User: The target is a DUF2493 domain-containing protein: MQKKRREKAVKLAIVGSRTMGEEFYELLEKNVPNGVTTILSGGAKGADSLARRVAQERKIPLEEILPNYKIFGKMAPIVRNREIVQKADLVLCLWDGASPGTRNVIALCMELNKPFQLLEPEL

The starting nanobody, numbered sequentially like the target, is: QVQLQESGGGLVQAGGSLRLSCAASGRTSSLFSMGWFRQAPGKEREFVATILLKAGITYYTDSVKGRFTISRDNAKNTVYLQMNSLKPDDTAVYYCAANGNKLYEVFGFEGDAYWGQGTQVTVSS

In silico complex, binder last:
């Protein structure tokens, strides 16, 4: 008898602007692909809170990667964002078109040749 | 379905400037990103710069950062490469590329991308 195929691990990073409130949950959720086995997020407000809700409602494990200010000081958010992008297989960005933190994540995805999808809702 | 036409190449002295243009025609509304690649004689084609057409976010290879600027005019379906402080090592055929895949990868232009015919840039000492 053939052995069951093992499901492939797929890590999805959900990142985005702190301005992304609950009104954007439906937009985010409908763009989360099937087969995601771990959600990565930064643990902040806005899009990161929506990531937590997606993880909870889809029953997908959540790994929050927090900035380490003791080690990296002012650079902690930048170092944390690089770690998120490096760990992810795919990045889903929910961006207000302005926030510099999310722009930095998109630029990191381009630098590291990390597949990403960019969602820019009207505010 | 999408056609790309480069222009603006030529001969320039080291330290000079050139501005390349790439006009897109056809089904341009489906394009997500555009960029520039270059190929010097005897070398492999290398990435130069890219821009996300809607978001305006740009990325550059290290050797051109601070000297080259990619920009877009979405009303004209055109991207530009402003090349300043040119060096002889910048001599190459410059190719425009465009991609409609919303799942972005910097080197994803090689698969489903549209390519222009190239424009020669020659930088003399």

Reply: All structures and outcomes here are computed predictions, not measurements.

User: The first trial makes the binder edits A55V and L103I. A55, in CDR2, rests on target W95, and L103, in CDR3, on target L90, P115 and F116. What happens?

Reply: Computed binding is about level, so the starting design remains the template, the best design so far. V55 adds target L118, while I103 keeps only L90. Binder K54, I57 and K102 gain contacts with target E120, M110 and Q117, respectively. The gains and losses may cancel.

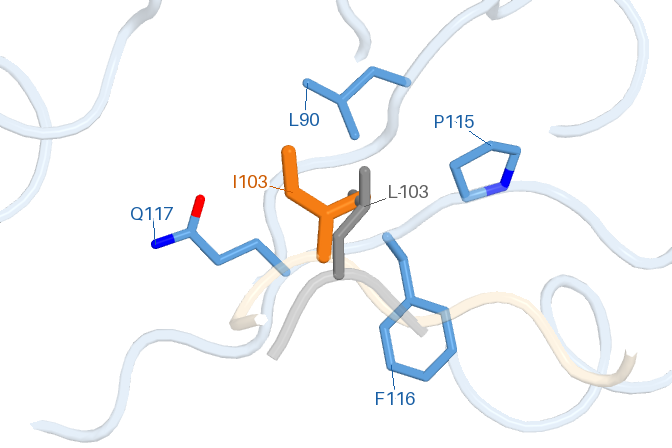
L103I beside target L90, P115 and F116, with the old side chain gray, the new one orange and target residues blue. Dashes in these pictures mark polar contacts in a single prediction; only those that persist from model to model count as bonds in the text.

User: What about L52K in CDR2 with Y104F in CDR3? L52 lies against target M110 and F116. Y104 also touches F116, and their backbones share a hydrogen bond.

Reply: The modelled interface deteriorates. The binder has no reliable placement, so its new contacts are unknown. Burying a charged lysine against methionine and phenylalanine is a plausible cause.

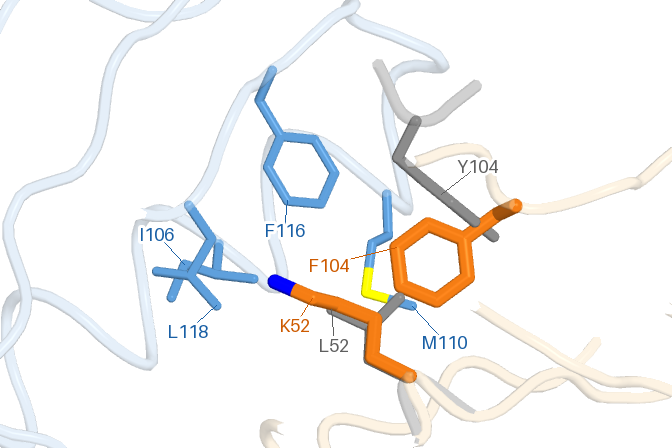
L52K and Y104F overlaid on the template's pose, near target M110 and F116.

User: And A55E with I57S? Both old CDR2 residues touch target W95, and I57 also reaches target R103 and I106.

Reply: This is a predicted loss, with no dependable pose. A charge and a small polar group probably make poor partners for the largely nonpolar surface around W95.

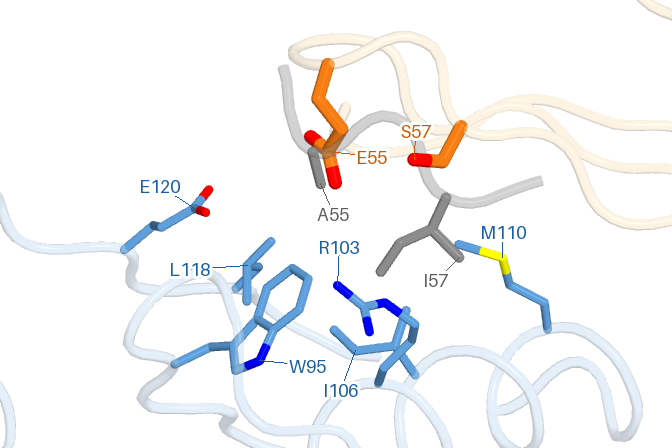
A55E and I57S near target W95, R103 and I106.

User: How do L52V and Y59E fare? L52 meets target M110 and F116, while Y59, also in CDR2, lies along target M110 and E111.

Reply: Computed binding goes down, and the binder's position becomes uncertain. Valine may be too short to fill leucine's space, while glutamate removes a ring and could repel E111.

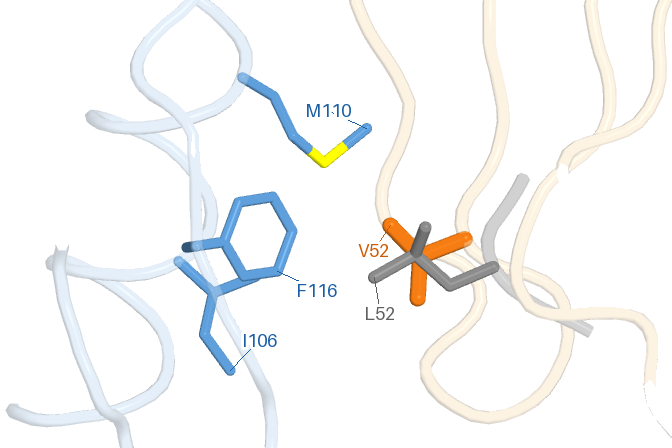
L52V near target I106, M110 and F116.

User: What do T58S and F107I do? T58 in CDR2 grazes target M110, and F107 in CDR3 leans on target N113.

Reply: The modelled interface holds steady, and neither edit is kept. S58 still grazes M110, and I107 only brushes N113. Neither the threonine methyl nor the aromatic ring seems essential.

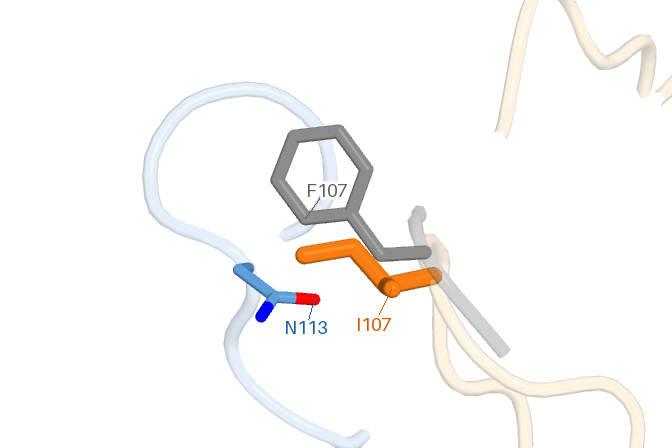
F107I beside target N113.

User: Suppose L52K comes with V106I in CDR3. Both old residues contact target M110, and L52 also meets F116.

Reply: The result is a predicted loss, without a trustworthy pose. Both trials containing L52K lose ground, which casts suspicion on the lysine without isolating it.

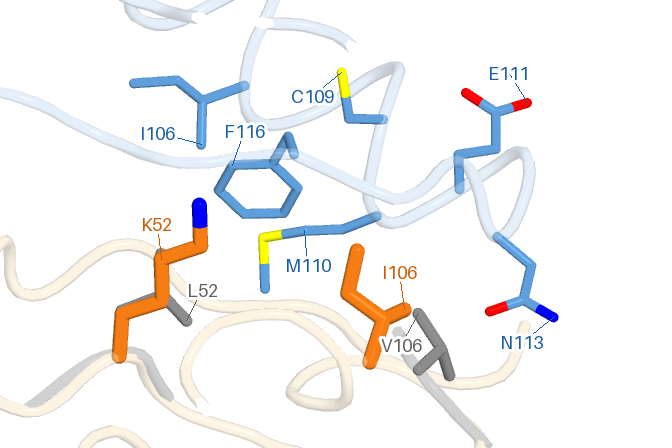
L52K and V106I overlaid on the template's pose, near target M110, N113 and F116.

User: What about E105A and V106L? In CDR3, E105 sits against target P115, and V106 against target M110.

Reply: Computed binding hardly moves, so the template stays. A105 has no steady contact, L106 lightly touches target M110 and N113, and binder I57 picks up M110. The glutamate appears dispensable.

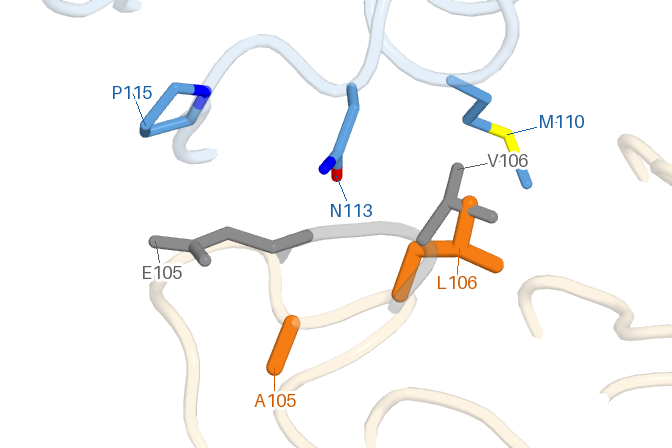
E105A and V106L near target M110, N113 and P115.

User: Next come I57H and Y104M. I57 contacts target W95, R103 and I106, and Y104 has its packing and backbone bond with target F116.

Reply: The modelled interface deteriorates, leaving no clear arrangement to inspect. Histidine may be too polar for isoleucine's site, or flexible methionine may replace a flat ring poorly.

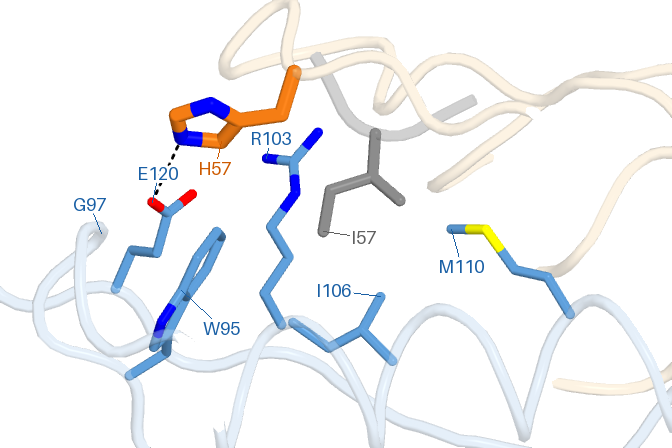
I57H among target W95, R103 and I106.

User: And L52Y with F107L? L52 sits against target M110 and F116, and F107 against target N113.

Reply: Computed binding goes down, and the binder cannot be placed with confidence. Since position 107 has already tolerated isoleucine, crowding by the bulky tyrosine is the likelier explanation.

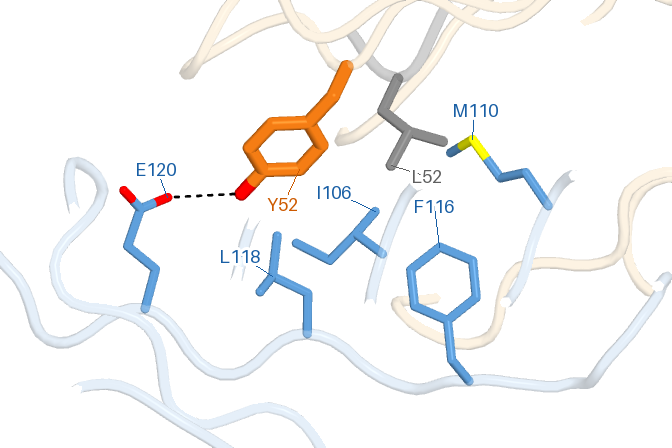
L52Y near target M110, F116 and L118.

User: What if A55E is paired with I57V? A55 and I57 share target W95, with I57 extending to target R103 and I106.

Reply: A predicted loss follows, with the pose unresolved. Valine is a milder replacement than serine, so the recurring glutamate is suspect, although both trials also shorten binder residue 57.

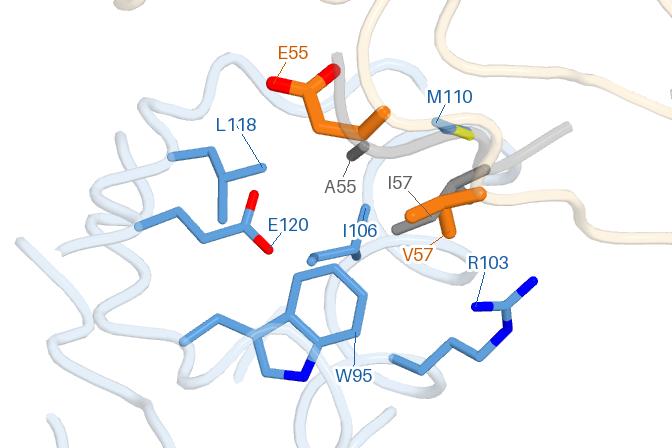
A55E and I57V near target W95, R103 and I106.

User: How about Y104F with V106I? Y104 touches target F116 and bonds to its backbone, while V106 touches target M110.

Reply: The modelled interface improves, and this becomes the template. F104 keeps both interactions with F116 and adds M110. Binder I106 brushes target M110 and N113, and binder I57 also gains M110. Dropping the hydroxyl may help the ring settle on this nonpolar patch, though either edit could contribute. Each appeared earlier with L52K, which further implicates that lysine.

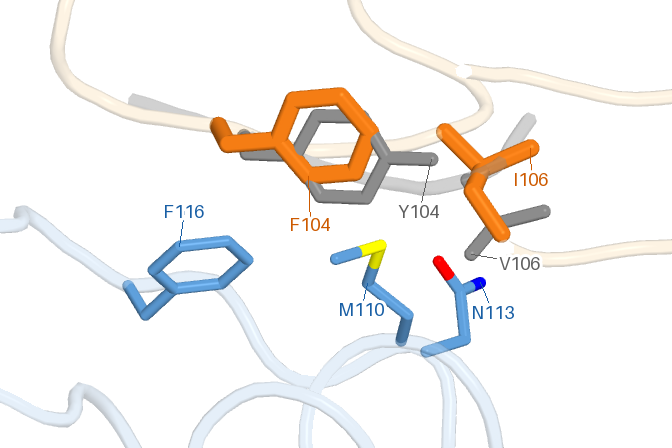
Y104F and V106I beside target M110, N113 and F116.

User: On that template, what do E105N and F107G do? E105 rests on target P115, and F107 on target N113.

Reply: Computed binding goes up, and both edits carry forward. N105 only skims N113 and P115, G107 skims N113, and binder I57 loses target M110, so the contacts do not explain the gain. Glycine might let CDR3 bend more comfortably.

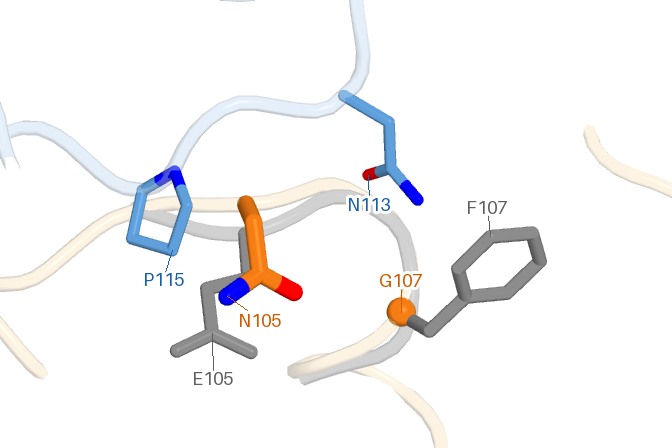
E105N and F107G beside target N113 and P115.

User: What about L52Q and L103M? L52 contacts target M110 and F116, and L103 contacts target L90, P115 and F116.

Reply: The predicted loss is large, and no reliable pose emerges. Glutamine's amide may lack hydrogen-bond partners on the nonpolar patch, though methionine could share the blame.

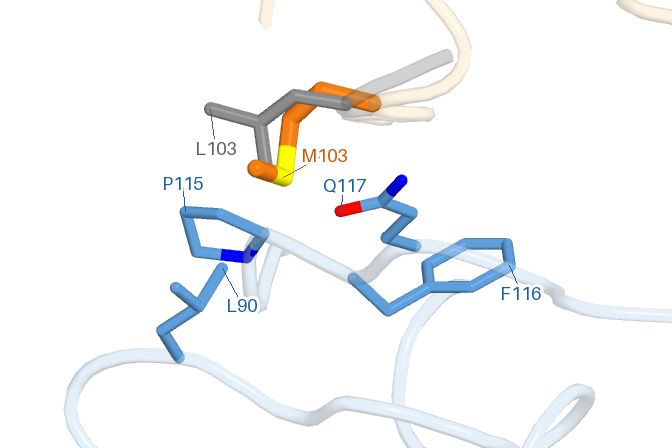
L103M near target L90, P115 and F116.

User: And K54R with N105D? K54 in CDR2 lies against target E120, bonds to its backbone and forms a salt bridge with target E122. N105 skims target N113 and P115.

Reply: There is no appreciable predicted change, and the template stands. R54 reproduces lysine's contacts, and D105 rests on P115. Arginine probably substitutes well because it is also long and positive.

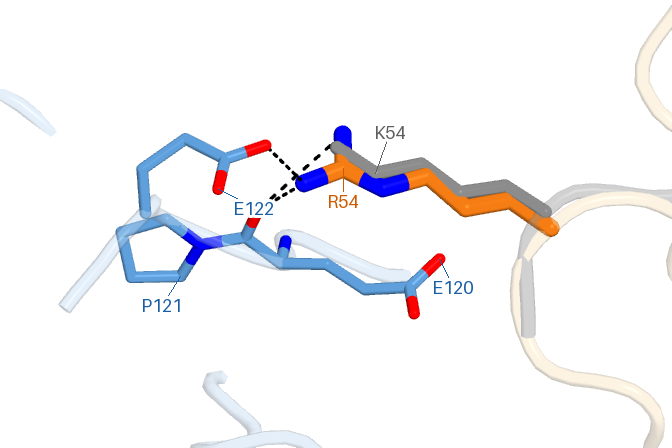
K54R beside target E120, P121 and E122.

User: How do A55L and Y59F fare? A55 touches target W95, and Y59 touches target M110 and E111.

Reply: The modelled interface deteriorates sharply. L55 adds target L118, and F59 keeps tyrosine's contacts, while binder K54 trades its backbone bond with target E120 for a salt bridge. Leucine may displace the loop, or the tyrosine hydroxyl may matter in a way the contacts do not show.

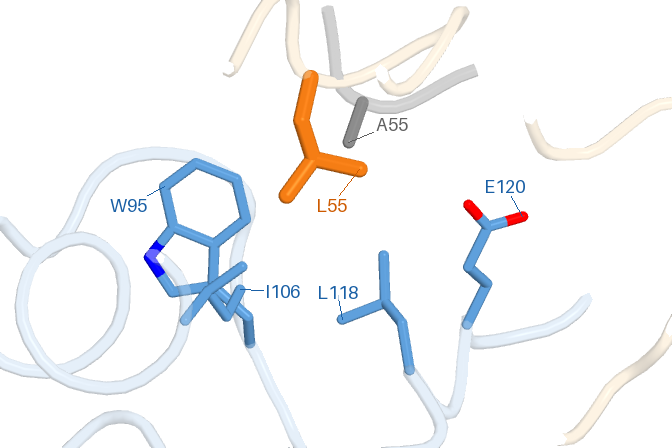
A55L near target W95, L118 and E120.

User: What about A55K and G107H? A55 rests on target W95, and G107 has a light contact with target N113.

Reply: Computed binding goes down steeply, with no convincing placement. As with glutamate, a charge at binder position 55 may be unwelcome. Histidine could also restrict a bend that glycine allows.

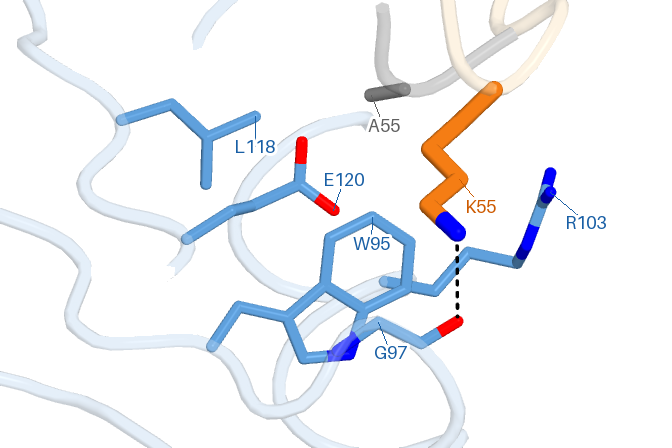
A55K near target W95, R103 and L118.

User: And L52I with I57M? L52 meets target M110 and F116, and I57 meets target W95, R103 and I106.

Reply: They bring a large predicted loss. I52 keeps the same partners, but M57 loses W95, and binder K54 loses its packing and backbone bond with target E120. Both replacements are hydrophobic, which suggests that CDR2 also depends on side-chain shape.

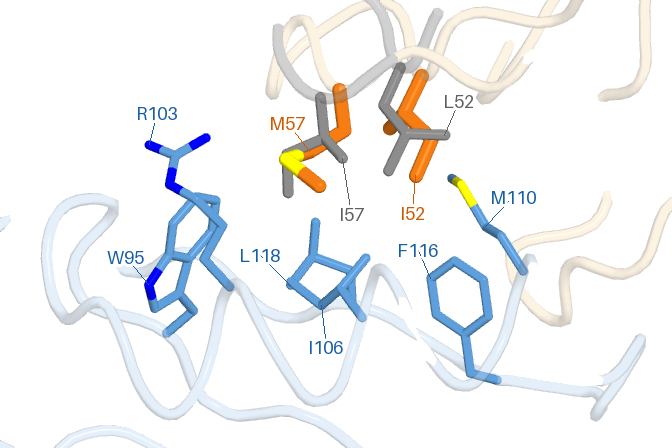
L52I and I57M near target W95, I106, M110 and F116.

User: What do S33A and L103I do? S33 in CDR1 has no steady target contact, while L103 touches target L90, P115 and F116.

Reply: The modelled interface improves greatly, and both edits enter the template. A33 still has no steady contact, and I103 keeps L90 and P115 but leaves F116. Binder F32 now meets F116, and binder N105 packs against target N113 and hydrogen-bonds to it. The loops may be settling into a better fit. L103I gave no net gain alongside A55V on the starting design, so it cannot take sole credit.

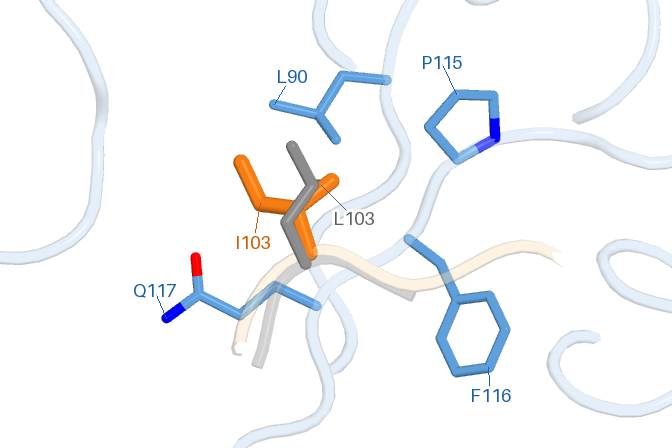
L103I beside target L90, P115 and F116.

User: Which design comes out best overall?

Reply: The current template, carrying S33A, L103I, Y104F, E105N, V106I and F107G, is a large predicted gain over the start, with a confidently modelled interface. Its sequence is: QVQLQESGGGLVQAGGSLRLSCAASGRTSSLFAMGWFRQAPGKEREFVATILLKAGITYYTDSVKGRFTISRDNAKNTVYLQMNSLKPDDTAVYYCAANGNKIFNIGGFEGDAYWGQGTQVTVSS

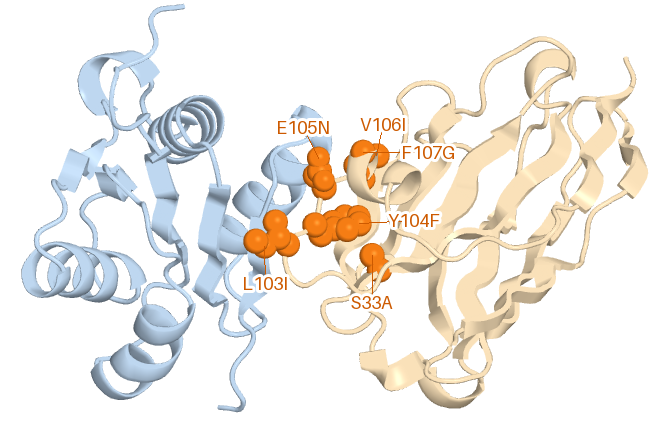
The final complex, with the target pale blue, the binder pale orange and side chains that differ from the start as orange spheres.

User: What does this target want from a binder?

Reply: The predictions favor closely fitted nonpolar side chains over target W95, M110 and F116, with hydrogen bonds alongside. All edits come in pairs, so preferences at single positions are inferences.

In CDR2, they favor L52 on target M110 and F116, small A55 on target W95, branched I57 on target W95, R103 and I106, and Y59 on target M110 and E111. A long positive residue at binder position 54 reaches the backbone of target E120.

In CDR3, they favor I103 on target L90 and P115, and aromatic F104 on target M110 and F116, with a backbone bond to the latter. N105, I106 and G107 all hydrogen-bond to target N113, the last two through their backbones, so position 107 needs no large side chain. Binder K102 adds contact with target Q117, and F32 in CDR1 covers target F116 and L118.

The predictions argue against replacing binder L52 or I57, even with similar residues, and against charge or leucine's bulk at position 55. Both trials that change Y59 are also predicted losses. They favor preserving the shape of CDR2 and making adjustments in CDR3 and at CDR1 position 33.